Side-chain changes in a nanobody directed at a type III secretion protein

A helical surface that mixes leucines with arginines and acidic residues poses a chemical problem: a binder must cover the nonpolar groups without burying a charge unpaired or bringing like charges together. Here that surface belongs to a type III secretion protein from Pseudomonadaceae, and the binder is a nanobody. All structures and outcomes below come from computed predictions of the interface, not from measurements.

Target sequence: MSIHHHEAAQWLQVRGDLYSRAGQPQRGLAMLLLAVRLAPTQPSILRTLIGGFLAAGDGRRALLAIDQLALLEGEKADHQLLRSRALWILNRRDDARECFHRYLAWRTE

Starting nanobody: EVQLLESGGGLVQPGGSLRLSCAASGFTISDYHMSWVRQAPGKGPEWVSGIFAVTGDPYYADSVKGRFTISRDNSKNTLYLQMNSLRAEDTAVYYCARVHPSRYKLVLDYRGQGTLVTVSS

Computed backbone of the complex, before any changes:
């Protein structure tokens, strides 16, 4: 892994996140997509990208990114919470509720 | 109807190369994470490689990094796996898989018959 790509990816991650939170999700997403290309195996960058898709109302690409995160780090309870948010955006409310129930059940194991 | 047809397997000596193909129908492969999964005799399925649909970037299991290359041709709706520097431990039936858009979890959907790769002296 190139140290230059890692540092550039982190810079883009921070900047892209700021734009997404500031109501400029398209600009934020452009930076976050580039960050993923520079550091494609970093779960923290994928988590930030998921947040960017959710902020942009793009539930479909959020779901794809959540699935990629699960491939990289294995299934975790918080992935179900993220899926619930994406599914709610997609107006798949029953599916979103089931994901939230699975999240809660996983945490109380 | 979703169909996945794997081909390109065969018998090859250690150090040799093979190129696997997966012709997909019933869906557009660029809309999904696509993967290769292999199953050696007497073992469970092992994920080998995949493409992240959002960026098109390839991902690899540590056991195949530097030796295998995944790619796709969206115009032919076909996924490929170029396997170089093959080893005996690469012997397996190889399946093309779509990450199923599950409501609730990550699911690998492989429904083809697979293609056998045998690496032997």
């Amino acid at each position: 892994m190139s140290i230059h790509h890692h540092e550039a990816a982190q810079w883009l991650q921070v900047r892209g996140d700021l734009y997404s939170r500031a109501g400029q999700p398209q600009r934020g997403l452009a930076m976050l997509l580039l960050a993923v290309r520079l550091a494609p195996t970093q779960p923290s960058i994928l988590r930030t990208l998921i947040g960017g898709f959710l902020a942009a109302g793009d539930g479909r690409r959020a779901l794809l990114a959540i699935d990629q995160l699960a491939l990289l780090e294995g299934e975790k309870a918080d992935h179900q919470l993220l899926r619930s948010r994406a599914l709610w955006i997609l107006n798949r409310r029953d599916d979103a509720r089931e994901c939230f129930h699975r999240y809660l059940a996983w945490r109380t194991e | 109807e979703v169909q996945l047809l794997e081909s390109g397997g065969g018998l090859v000596q250690p150090g040799g190369s093979l190129r696997l193909s997966c012709a997909a129908s019933g869906f557009t492969i660029s809309d999904y994470h696509m993967s290769w999964v292999r199953q050696a005799p007497g073992k469970g399925p092992e994920w080998v490689s995949g493409i992240f649909a959002v960026t098109g970037d390839p991902y690899y299991a540590d056991s195949v990094k530097g030796r295998f290359t995944i790619s796709r041709d969206n115009s032919k709706n076909t996924l490929y796996l170029q396997m170089n520097s093959l080893r005996a431990e690469d012997t397996a039936v190889y399946y093309c898989a779509r990450v199923h858009p599950s409501r609730y979890k990550l699911v690998l959907d492989y429904r083809g018959q697979g293609t056998l790769v045998t690496v032997s002296s």

Residues are numbered sequentially along each chain, not by an antibody scheme. Each mutant is built from and compared with the template, the best design so far. Mutations are always in the nanobody, within its binding loops CDR1, CDR2 and CDR3.

The first mutation is tyrosine 104 to arginine, in CDR3. The tyrosine lies against target Glu98 and Arg102, with a backbone hydrogen bond to target Gln80. Predicted binding is reduced. The mutant cannot be placed reliably on the target; repulsion from target Arg102 may outweigh any attraction to the nearby glutamate.

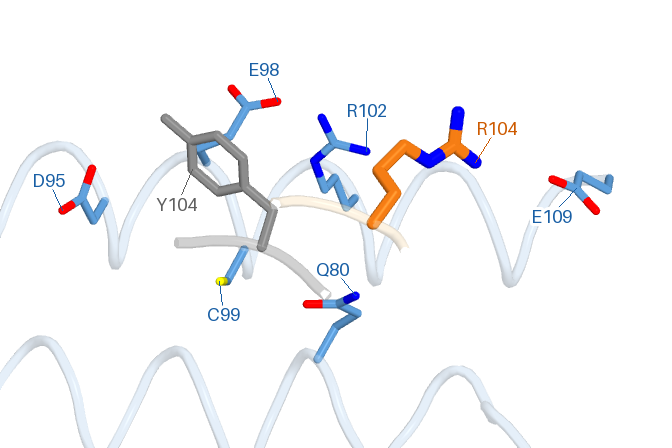
Tyrosine 104 to arginine, overlaid on the template's pose near target Gln80, Glu98 and Arg102, with the old side chain gray, the new one orange and target residues blue. Throughout, dashed lines are the polar contacts of just the one model drawn; a bond that most other predictions lack is treated as absent in the text.

In CDR2, alanine 53 to histidine replaces a methyl group that rests on target Leu64. This is expected to reduce affinity. No dependable binding geometry emerges, possibly because the ring needs more room than this position offers.

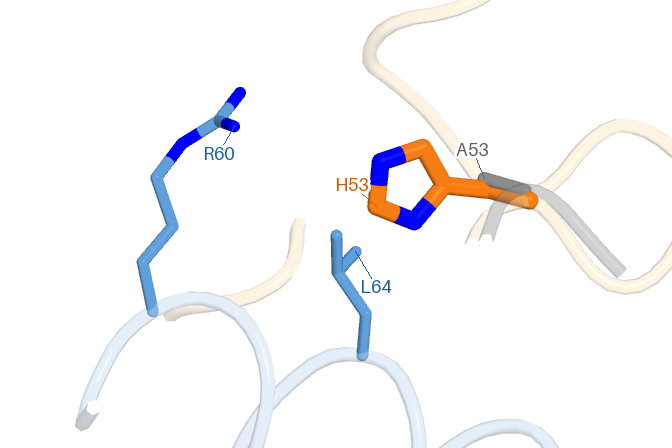
Alanine 53 to histidine, with target Arg60 and Leu64.

Arginine 103 to asparagine alters a CDR3 residue that lies against target Asp95 and forms a salt bridge with it. The mutation is expected to hurt. The modelled complex becomes uncertain, suggesting that the starting arrangement relies on a charge pair that a short, neutral amide cannot supply.

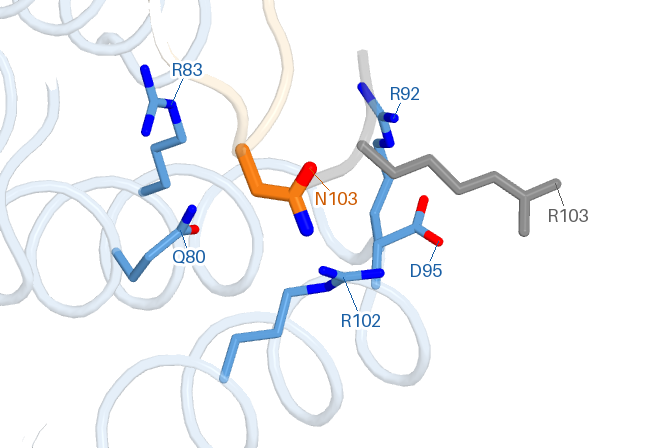
Arginine 103 to asparagine, overlaid on the template's pose near target Asp95 and Arg102.

Tyrosine 32 to glutamate changes a CDR1 residue that only grazes target Arg60. Predicted binding is reduced, and the nanobody has no well-defined position. Although glutamate could in principle pair with the arginine, the aromatic ring may matter more as a support for the loop.

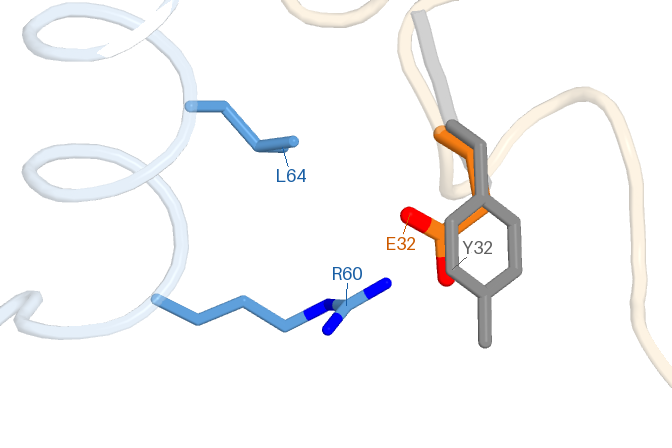
Tyrosine 32 to glutamate, with target Arg60 and Leu64.

At the same position beside target Arg60, tyrosine 32 to phenylalanine removes just the hydroxyl. Predicted binding is essentially unchanged, and the template keeps its tyrosine. The phenylalanine brushes target Leu64. Taken with the glutamate mutant, this suggests that the ring is useful and the hydroxyl dispensable.

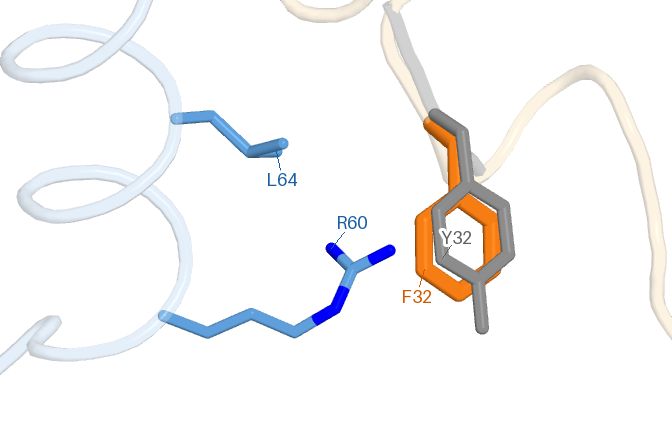
Tyrosine 32 to phenylalanine, with target Arg60 and Leu64.

Tyrosine 104 to asparagine puts a small amide in place of the ring that meets target Glu98 and Arg102. Expected affinity stays about level, so the template stands. The backbone hydrogen bond to target Gln80 survives while the packing disappears. The ring thus seems to contribute little, and the earlier arginine probably suffers from what it introduces.

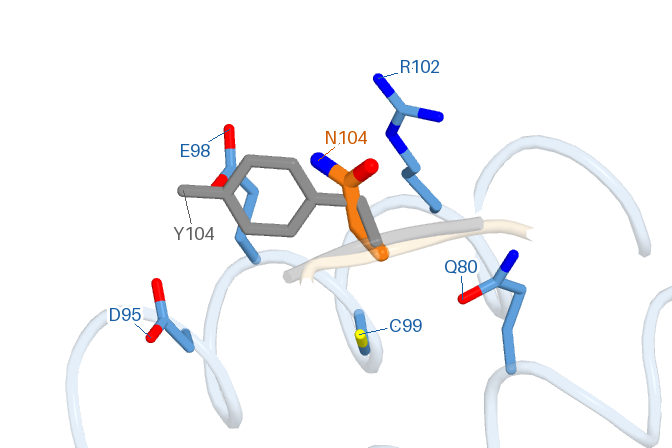
Tyrosine 104 to asparagine, with target Gln80, Glu98 and Arg102.

Aspartate 57 to asparagine neutralizes a CDR2 side chain in marginal contact with target Arg37 and Pro40. Predicted binding is improved, and this mutant becomes the template. The asparagine settles against target Pro40, and nanobody Thr55 gains packing with target Val36 and Arg37, although nanobody Ala53 loses its contact with target Leu64. Despite the nearby arginine, a neutral amide is probably easier than a carboxylate to withdraw from water beside proline and valine.

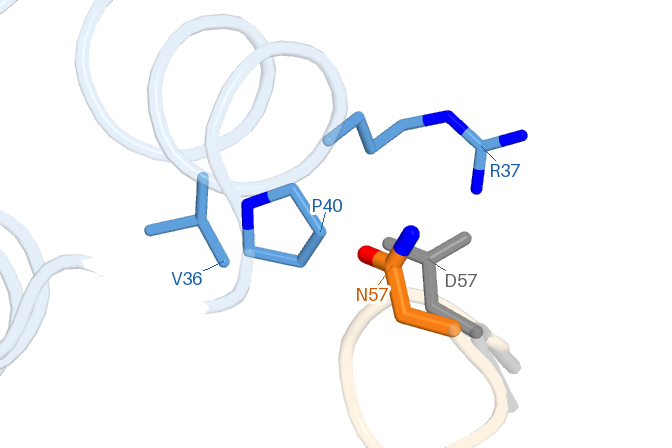
Aspartate 57 to asparagine, with target Val36, Arg37 and Pro40.

Phenylalanine 52 to glutamine exchanges a CDR2 ring that sits among target Val36, Leu46, Leu49, Ala65 and Gln68. A large loss of affinity is predicted, with no credible placement of the nanobody. A flexible, polar side chain is presumably a poor cover for this mostly hydrophobic patch.

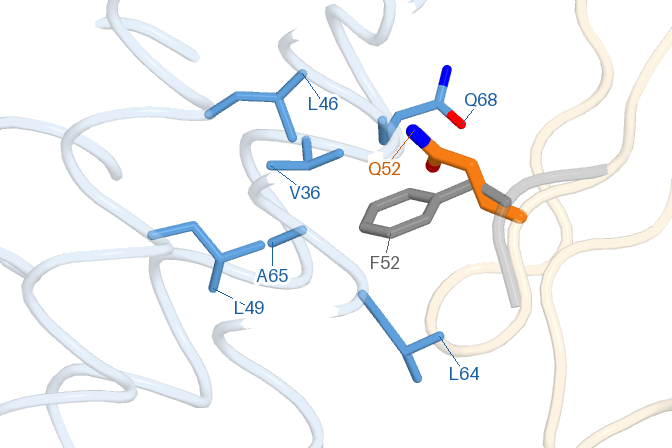
Phenylalanine 52 to glutamine, overlaid on the template's pose near target Val36, Leu46, Leu49 and Gln68.

In CDR3, proline 101 to methionine replaces a residue with no persistent target contact. The mutation is expected to enhance affinity and is carried forward. The methionine lies against target Asp67, and the nanobody shifts. Its His33 now touches and hydrogen bonds to that aspartate, while its Phe52 leaves target Val36, Leu46 and Leu49 and gains target Leu71. The benefit could come from the longer side chain, from releasing proline's backbone constraint, or from both.

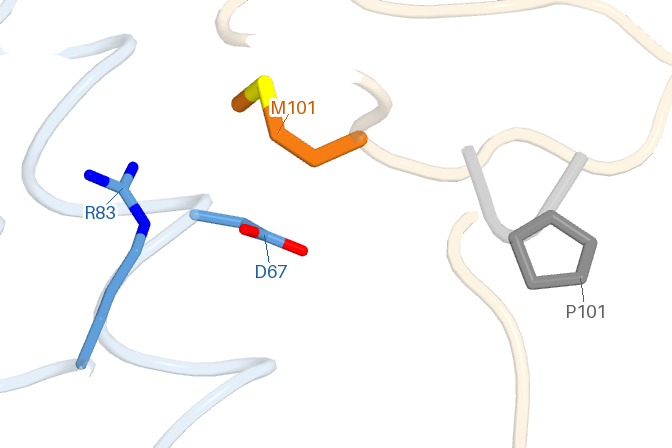
Proline 101 to methionine, with the earlier nanobody overlaid on the new pose near target Asp67 and Arg83.

Valine 54 to phenylalanine enlarges a CDR2 residue that contacts target Phe53, Arg61 and Leu64. Predicted binding is sharply reduced. The complex is no longer modelled with confidence, likely because valine already fills the available space.

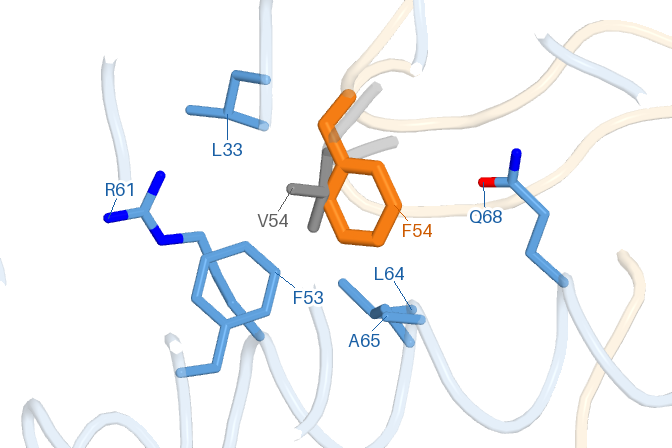
Valine 54 to phenylalanine, with target Phe53, Arg61 and Leu64.

Next to it, threonine 55 to tryptophan changes a residue that touches target Val36 and Gln68 and hydrogen bonds to the latter. This is expected to hurt considerably, and no clear binding mode remains. The bulky indole may crowd the helices while failing to reproduce threonine's polar contact.

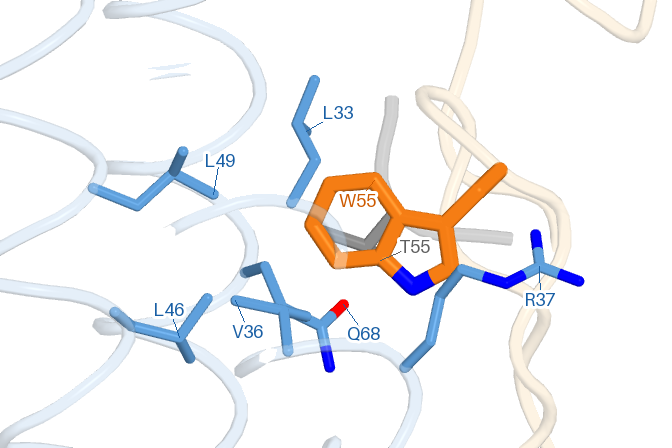
Threonine 55 to tryptophan, with target Val36, Arg37 and Gln68.

Asparagine 57 to aspartate restores the starting residue where the amide now meets target Pro40 and hydrogen bonds to target Gln68. Predicted affinity falls steeply, leaving the nanobody's placement in doubt. Because the two side chains are nearly identical in shape, the likely cause is the added charge or the loss of a hydrogen-bond donor.

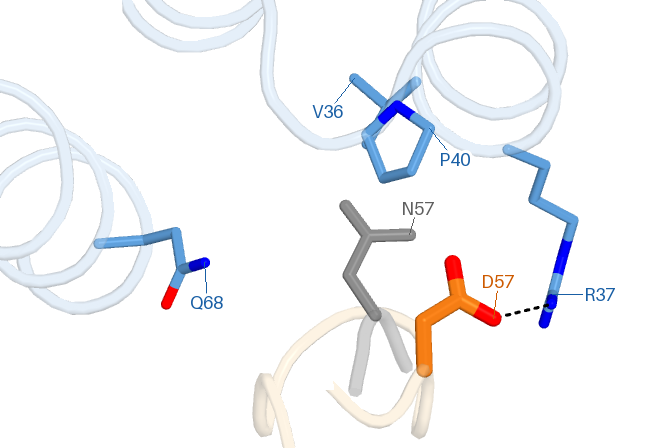
Asparagine 57 to aspartate, with target Pro40 and Gln68.

Tyrosine 104 to glycine deletes a side chain that, in this template, lies along target Arg102 and hydrogen bonds to it. The mutation is expected to help, and it joins the template. Glycine makes only glancing contact with target Glu75, but nanobody Met101 gains packing with target Leu71, while nanobody Asn57 loses its bond to target Gln68. The local contacts do not explain the gain; a more flexible CDR3 may let the methionine seat more fully.

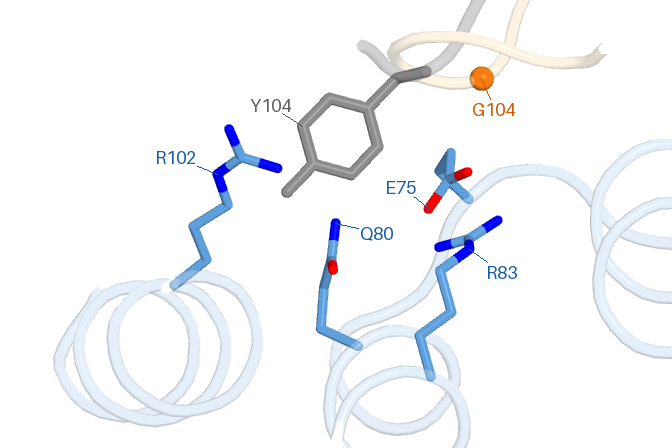
Tyrosine 104 to glycine, with target Glu75 and Arg102.

In CDR1, histidine 33 to leucine replaces a ring that touches target Leu64 and Asp67 and hydrogen bonds to the aspartate. Predicted binding is greatly reduced. The leucine keeps no lasting contact with the target. Hydrophobicity alone apparently cannot replace a polar partner for the carboxylate.

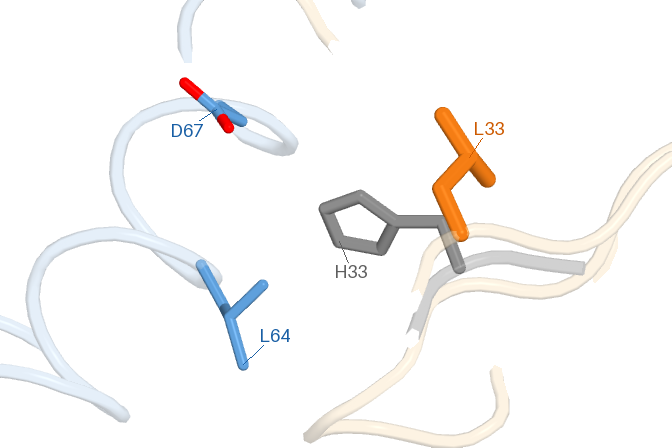
Histidine 33 to leucine, with target Leu64 and Asp67.

Asparagine 57 to threonine places a branched alcohol where the amide rests on target Pro40. Little change in affinity is expected, and asparagine is retained. Threonine trades the proline contact for a hydrogen bond to target Gln68, consistent with a position that accepts small, neutral polar groups and disfavors a negative charge.

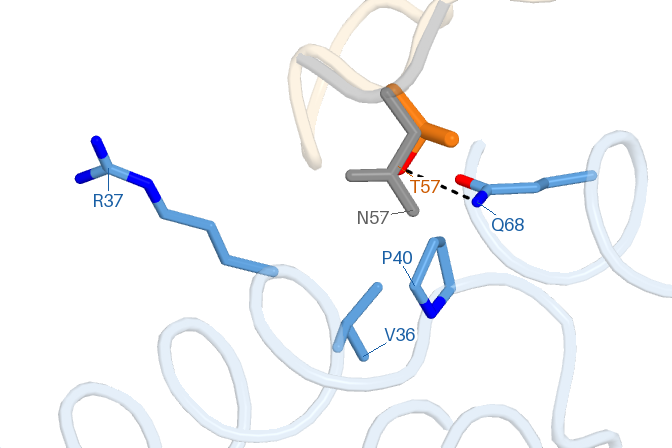
Asparagine 57 to threonine, with target Pro40 and Gln68.

Leucine 106 to isoleucine moves a branch point in a CDR3 residue that touches target Asp67, Ala70 and Leu71 in the starting design but has no stable contact in this template. Predicted binding is about the same, and leucine stays. Isoleucine also remains disengaged, which probably explains the tolerance.

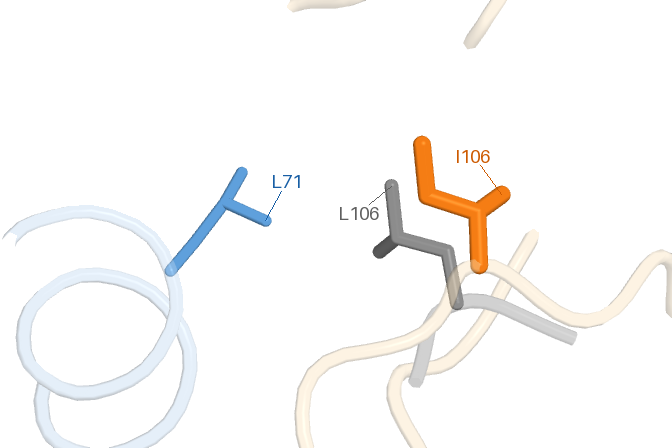
Leucine 106 to isoleucine, with target Leu71.

Arginine 103 to glutamine removes a positive charge that now sits near target Arg102. Predicted binding is effectively unchanged, so the mutation is not adopted. Glutamine finds no consistent partner, and any repulsion relieved appears minor. The contrast with the earlier asparagine mutant plausibly arises because this template already lacks the salt bridge to target Asp95.

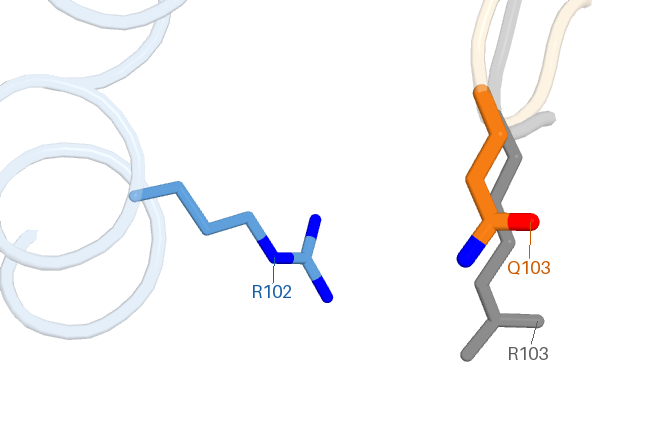
Arginine 103 to glutamine, with target Arg102.

The best design combines aspartate 57 to asparagine, proline 101 to methionine and tyrosine 104 to glycine. Its predicted binding is greatly improved over the start, and its interface is modelled with confidence.

Final nanobody: EVQLLESGGGLVQPGGSLRLSCAASGFTISDYHMSWVRQAPGKGPEWVSGIFAVTGNPYYADSVKGRFTISRDNSKNTLYLQMNSLRAEDTAVYYCARVHMSRGKLVLDYRGQGTLVTVSS

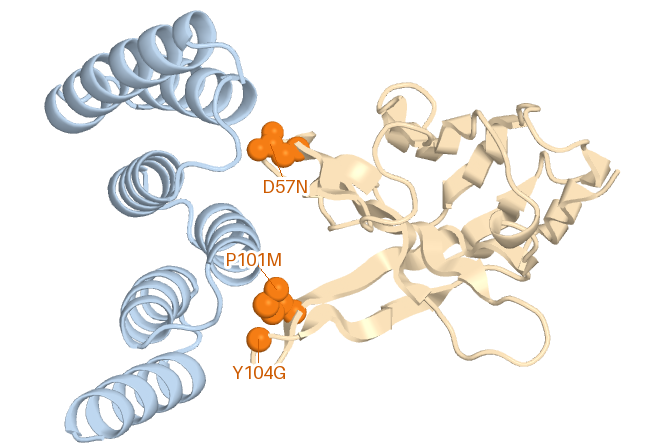
The whole final complex, with the target pale blue, the nanobody pale orange and side chains that differ from the start as orange spheres.

The predictions favor an interface centered on the target helix bearing Leu64, Asp67, Gln68 and Leu71. On the nanobody, this means histidine at 33 to hydrogen bond with target Asp67, methionine at 101 to cover target Asp67 and Leu71, and phenylalanine at 52 against target Gln68 and Leu71. Compact residues suit nanobody positions 53 to 55, a small neutral polar residue suits 57, and glycine suits 104 alongside Met101. Nanobody Asp31 and Tyr59 also contact the target, though no mutant tests them.

The predictions disfavor large rings at nanobody positions 53 to 55, glutamine at 52, leucine at 33, negative charge at 32 or 57, and, in the starting arrangement, arginine at 104. Positions 103 and 106 appear tolerant in the final arrangement, although both contact the target at the start, so each side chain is best judged against the contacts of the current template.